An antibody Fv against a Corynebacterium HTH arsR-type domain-containing protein

The target was an HTH arsR-type domain-containing protein from Corynebacterium: MTTVQLAFNNSAAASVIAALDSPLRISIITRLAERDHYVHELVKATGKSQPLISQHLRVLKQAGIVSSERNGREVTYSLVAPEVLTLLEDAAKIAS

The starting Fv, numbered sequentially along each chain, was: VH: QVQLVQSGAEVKKPGSSVKVSCKASGGTFTRYAMHWVRQAPGQGLEWIGRIDPETGRTNYNQKFKGRATITADKSTSTAYMELSSLRSEDTAVYYCARYVASSPSYSWYWGQGTLVTVSS VL: QIQLTQSPSSLSASVGDRVTITCSASSSVGSIYWYQQKPGKAPKAWIYYTSRLQSGVPSRFSGSGSGTDYTLTISSLQPEDFATYYCQQMYNGRLTFGGGTKVEIK

Every structure and every verdict on binding here came from prediction, not measurement.

With heavy p.Arg31Gly, the modelled complex seemed far more loosely bound than the starting one. Heavy Arg31, in CDR-H1, had rested against target Glu34 and formed a salt bridge with it. Glycine offered neither charge nor a side chain for packing, which may explain why this design could not be placed reliably on the target. The change was dropped.

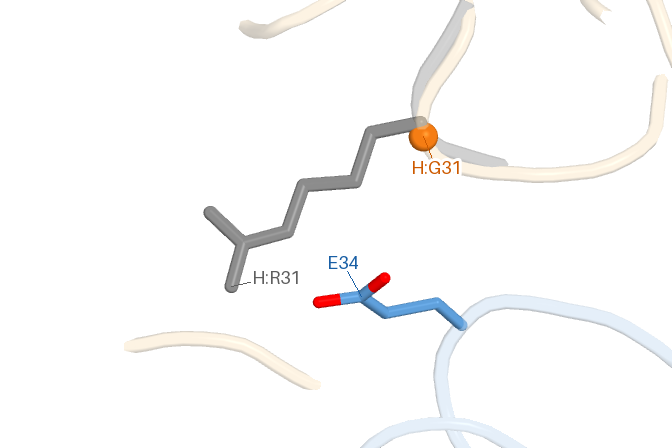
Heavy p.Arg31Gly is laid onto the earlier pose beside target Glu34, with the old side chain in gray, the new residue in orange and the target in blue. In every panel, a dashed line is a polar contact in that particular model; the text goes by what most predictions agree on, which may be fewer bonds.

Heavy p.Arg57Lys, set against the starting design, gave much weaker predicted binding. In CDR-H2, heavy Arg57 had hydrogen-bonded to the backbone of target Asp36, lain against Tyr38 and paired with Glu41, despite the like charge of target Arg35 nearby. Lysine kept the charge but yielded no dependable binding geometry, suggesting that arginine's reach and broad, hydrogen-donating guanidinium group mattered. Arginine stayed.

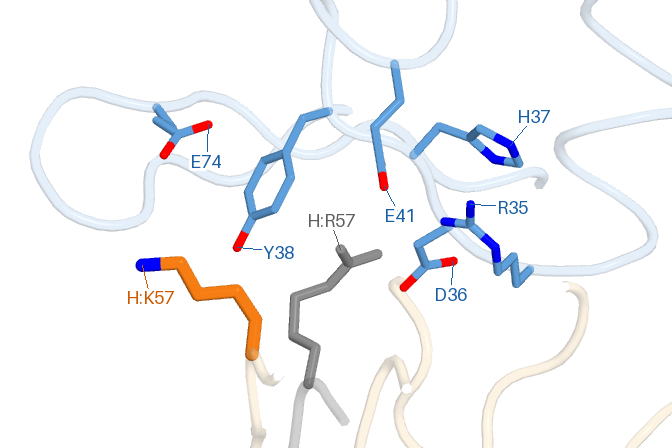
Heavy p.Arg57Lys is shown with target Arg35, Asp36, His37, Tyr38, Glu41 and Glu74.

Heavy p.Arg31Ser was of interest because it severely impaired predicted binding relative to the start. Serine could form hydrogen bonds, but it was short and neutral, and the model found no convincing arrangement for the complex. As with glycine, losing the packing and salt bridge at target Glu34 was the likely cause. The starting design remained the best so far.

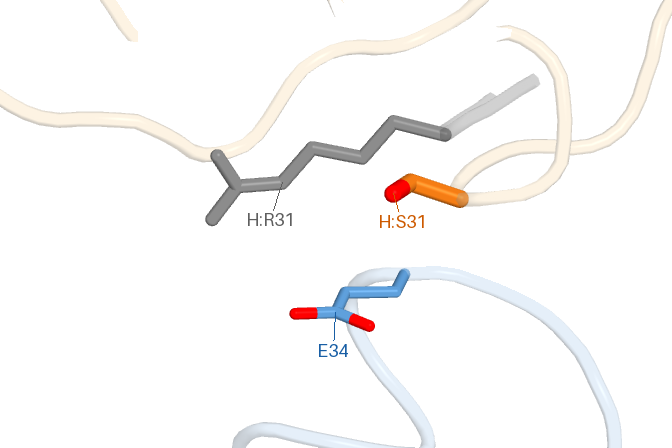
Heavy p.Arg31Ser is shown beside target Glu34.

With heavy p.Arg50Met, the predicted complex seemed more tightly bound. Heavy Arg50 in CDR-H2 had formed a salt bridge with target Asp36, whereas methionine made no persistent target contact. Heavy Arg57 took up the pairing with Asp36, and light Tyr49 gained packing against target Leu85, although heavy Tyr106 lost its contact with target Thr86. A neutral side chain may have relieved crowding of positive charge near target Arg35 while leaving Asp36 a partner. This became the best design so far.

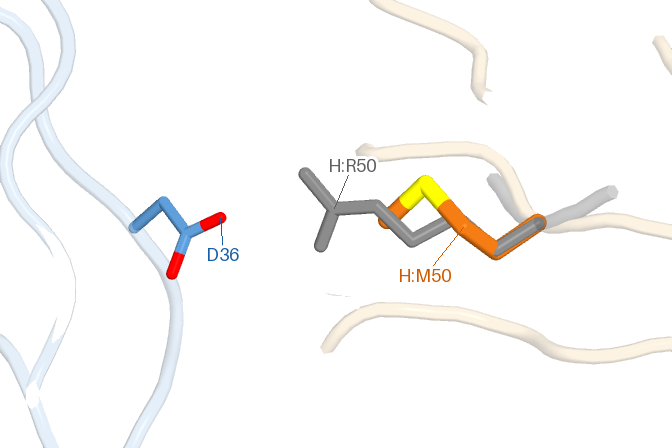
Heavy p.Arg50Met is shown beside target Asp36.

Compared with the best design so far, heavy p.Tyr106Thr was predicted to bind more weakly. The CDR-H3 tyrosine had lain against Leu85 and Glu89 on a target helix, and the smaller threonine kept no lasting hold there. Elsewhere, backbone hydrogen bonds appeared linking heavy Thr30 and Arg31 with target Arg35, and heavy Glu54 paired with target Lys44. These apparently did not make up for the aromatic ring, and tyrosine was retained.

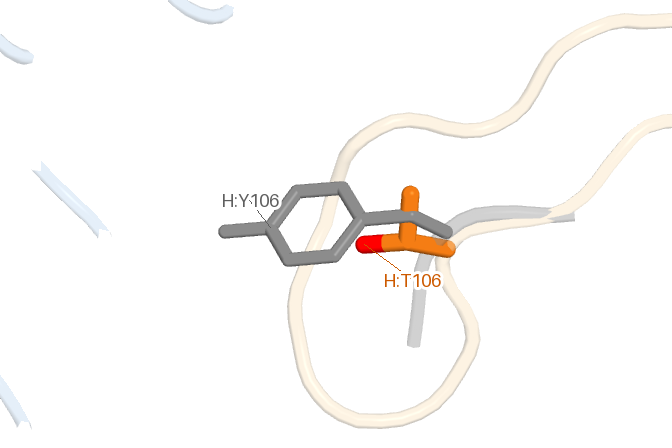
Heavy p.Tyr106Thr is shown with the old binder laid onto the new pose and no target residue near enough to draw.

Light p.Tyr49Pro merited attention because it sharply reduced predicted binding. Light Tyr49, in CDR-L2, had covered target Pro82, Leu85 and Thr86. Proline removed that broad surface and may also have distorted the loop by constraining its backbone. No trustworthy pose emerged to distinguish these possibilities, and the change was discarded.

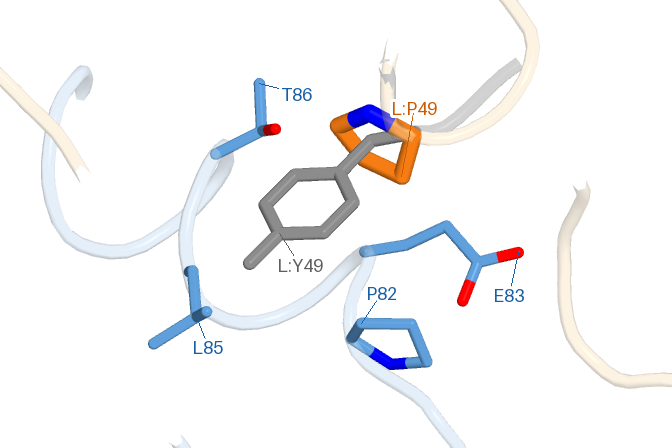
Light p.Tyr49Pro is shown with target Pro82, Glu83, Leu85 and Thr86.

With light p.Asn92Tyr, the computed complex looked far more loosely bound. The small amide of light Asn92, in CDR-L3, had hydrogen-bonded to target Ser67 and Ser78. A bulky ring probably could not reproduce that close polar fit, though the new placement was too uncertain to show how it failed. Asparagine was kept.

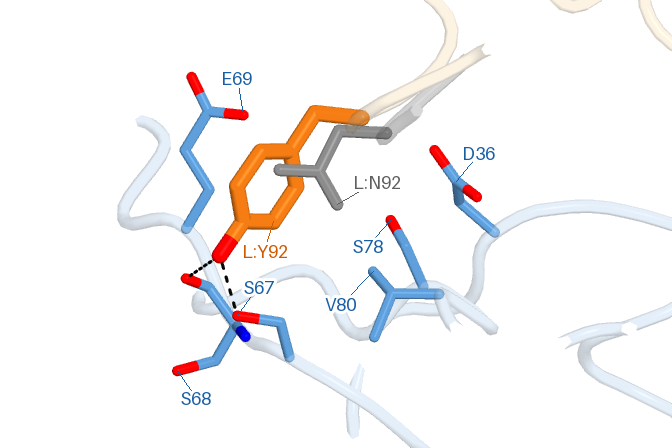
Light p.Asn92Tyr is shown with target Asp36, Ser67, Ser68, Glu69, Ser78 and Val80.

Heavy p.Asp52Ser, against the best design so far, was much weaker in predicted binding. Heavy Asp52 in CDR-H2 had both pressed against target Arg35 and formed a salt bridge with it. With serine, the binder found no well-defined position. The carboxylate may have been especially useful because target Arg35 also lay near the positive heavy Arg57. Aspartate remained.

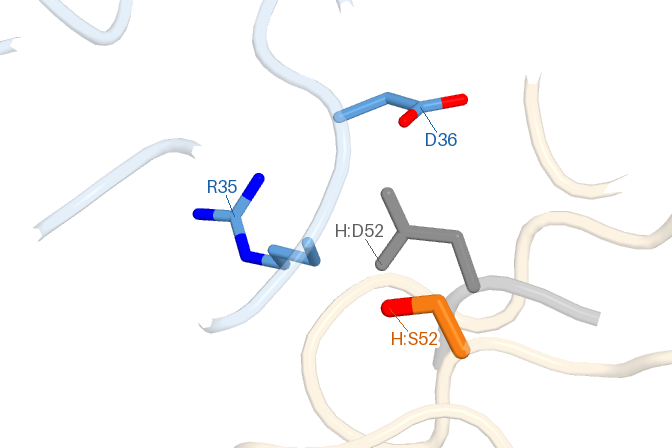
Heavy p.Asp52Ser is shown with target Arg35 and Asp36.

Heavy p.Thr55Val was of interest because it improved predicted binding. The CDR-H2 threonine had rested against target Tyr38, while valine only grazed target Arg35 and Glu41. The change exchanged a hydroxyl for a methyl group and preserved the branched shape, but the contacts did not explain the gain. It was carried forward alongside heavy Met50.

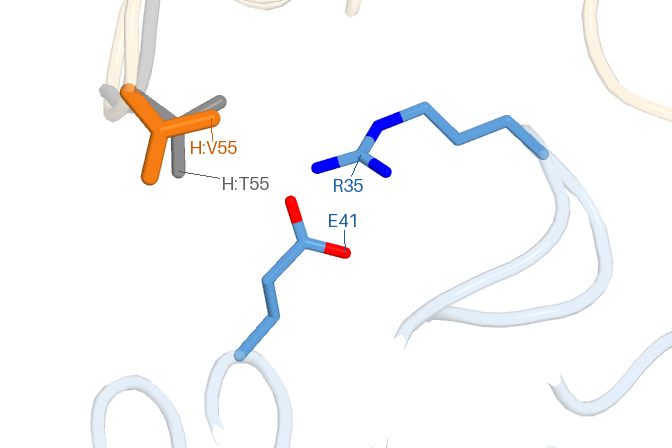
Heavy p.Thr55Val is shown near target Arg35 and Glu41, with the old binder laid onto the new pose.

With light p.Asn92Gly, the modelled complex seemed more loosely bound. In the best design so far, light Asn92 lay against target Asp36 and hydrogen-bonded to Ser78; glycine merely brushed Asp36. Together with the tyrosine result, this suggested that the site suited a compact polar side chain able to reach the serine. The change was not kept.

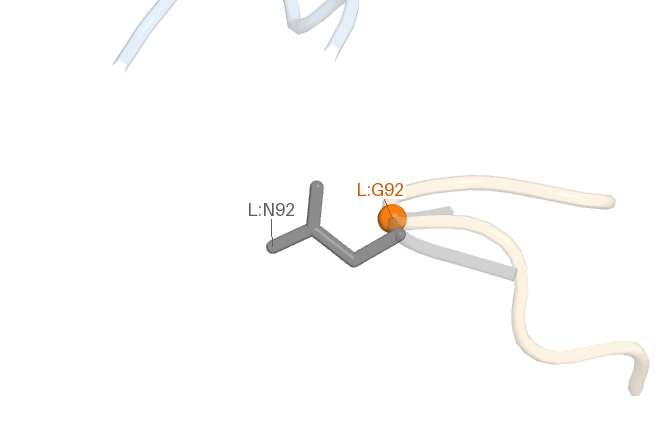
Light p.Asn92Gly is shown with the old binder laid onto the new pose and no target residue near enough to draw.

Set against the best design so far, light p.Tyr49Leu gave stronger predicted binding. Leucine preserved the packing that tyrosine had made against target Leu85 and Thr86. In addition, heavy Tyr106 gained a hydrogen bond to the backbone of target Leu85, and heavy Arg31 came to rest against target Arg31. An aliphatic side chain thus seemed sufficient for this patch, and its smaller bulk may have let neighboring residues settle more favorably. The change joined heavy Met50 and Val55 in the best design so far.

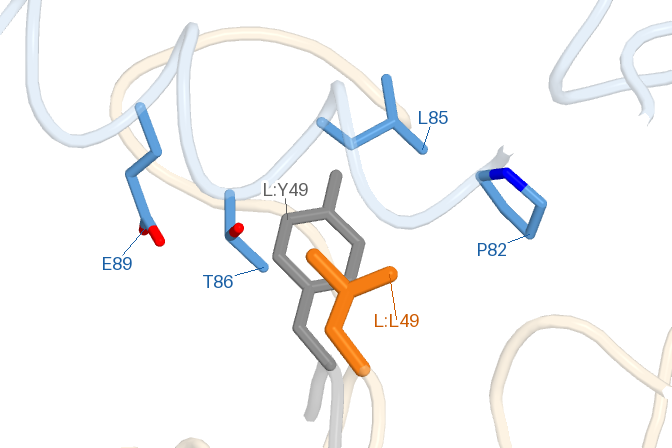
Light p.Tyr49Leu is shown with target Pro82, Leu85, Thr86 and Glu89.

Heavy p.Arg31Ser deserved another look in this new background, because it again impaired predicted binding, though less severely. Heavy Arg31 had paired with target Glu34 and lain against target Arg31 despite their shared charge; serine scarcely reached the latter. Heavy Tyr32 also lost its packing against target Glu34, and heavy Arg57 its salt bridge with target Asp36. Target Arg31 switched partners from heavy Glu54 to heavy Asp52, while heavy Glu54 and Val55 gained packing against target Ala45 and Glu41, respectively. The rearrangement apparently could not replace the hold on Glu34, and arginine stayed.

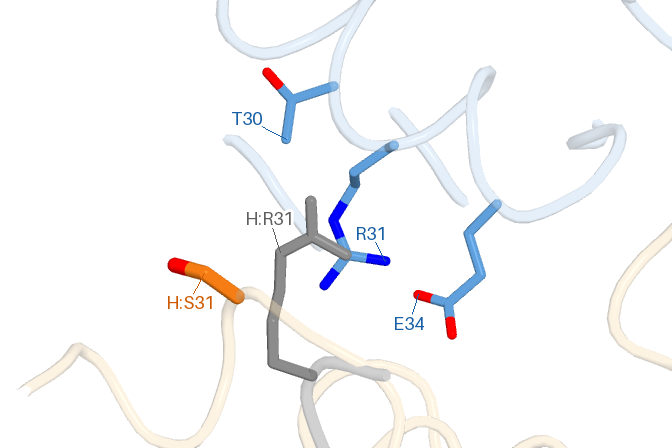
Heavy p.Arg31Ser is shown with target Thr30, Arg31 and Glu34.

With light p.Leu49Ala, the predicted complex appeared more loosely bound. Leucine had covered target Leu85 and Thr86, but alanine made only glancing contact with Thr86, and the hydrogen bond from heavy Tyr106 to the target Leu85 backbone disappeared. Nonpolar character alone seemed insufficient without the length to reach the helix. Leucine was retained.

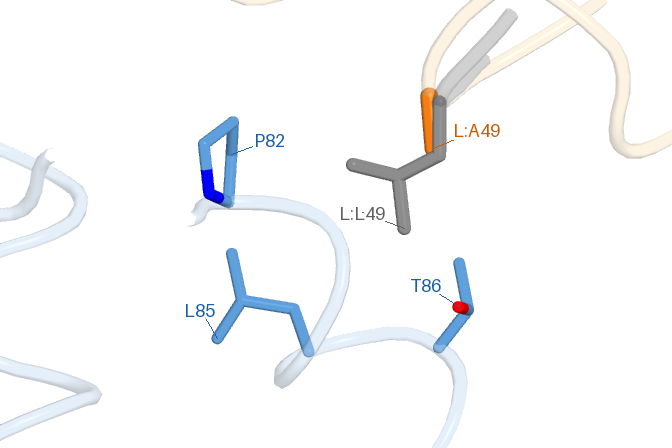
Light p.Leu49Ala is shown with target Pro82, Leu85 and Thr86.

Light p.Gly30Ala, compared with the best design so far, was weaker in computed binding. The CDR-L1 glycine had only skimmed target Pro82 and Glu83, whereas alanine's methyl group sat against Pro82. Heavy Val55 also gained contact with target Glu41, but heavy Glu54 lost its salt bridge to target Arg31. The added bulk or reduced backbone freedom may have shifted the binder enough to outweigh the local gain. Glycine was kept.

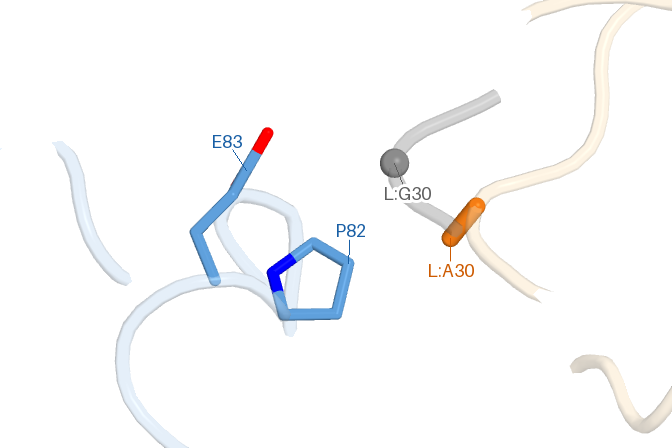
Light p.Gly30Ala is shown with target Pro82 and Glu83.

Heavy p.Tyr99Lys merited attention because it reduced predicted binding. The CDR-H3 tyrosine had made only faint contact with target Ala33, Glu34 and Leu85, while lysine hydrogen-bonded to the backbone of target Ala33. Target Arg35 gained a backbone hydrogen bond with heavy Arg31 and packing with heavy Ala33, and heavy Glu54 exchanged target Arg31 for Lys44. However, the salt bridges from heavy Asp52 to target Arg35 and from heavy Arg57 to target Asp36 were lost. The extra positive charge may have unsettled this network, and the change was dropped.

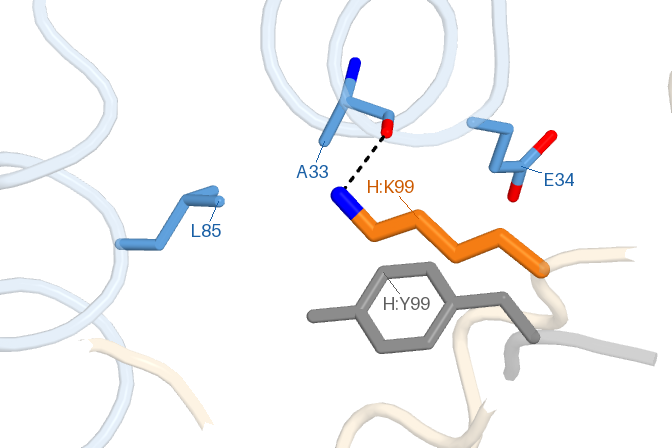
Heavy p.Tyr99Lys is shown with target Ala33, Glu34 and Leu85.

The best design overall combined heavy p.Arg50Met, heavy p.Thr55Val and light p.Tyr49Leu. It was predicted to bind far better than the start, with moderate confidence in the modelled interface. Its sequence was: VH: QVQLVQSGAEVKKPGSSVKVSCKASGGTFTRYAMHWVRQAPGQGLEWIGMIDPEVGRTNYNQKFKGRATITADKSTSTAYMELSSLRSEDTAVYYCARYVASSPSYSWYWGQGTLVTVSS VL: QIQLTQSPSSLSASVGDRVTITCSASSSVGSIYWYQQKPGKAPKAWIYLTSRLQSGVPSRFSGSGSGTDYTLTISSLQPEDFATYYCQQMYNGRLTFGGGTKVEIK

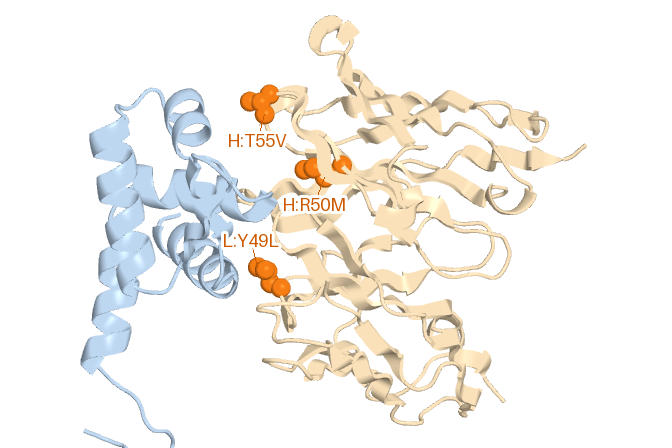
The whole final complex is shown with the target in pale blue, the binder in pale orange and the side chains that differ from the start as orange spheres.

The predictions favored a binder that matched the target's mixed charges from Arg31 to Glu41. This called for arginine at heavy 31 facing target Glu34, aspartate at heavy 52 facing target Arg35, and arginine at heavy 57 reaching target Asp36 and Glu41. Nonpolar neighbors were preferred: valine at heavy 55 and methionine at heavy 50, which in the final model lay against target Arg35.

Along the target helix bearing Leu85, Thr86 and Glu89, the predictions favored tyrosine at heavy 106 and a medium-sized hydrophobic side chain, leucine, at light 49. Near target Ser78, they favored the compact amide of asparagine at light 92. They argued against shortening these contact residues, and against lysine at heavy 57 or 99, proline at light 49, tyrosine at light 92 and even an added methyl group at light 30. A new local contact was no assurance of better predicted binding when established salt bridges were lost elsewhere.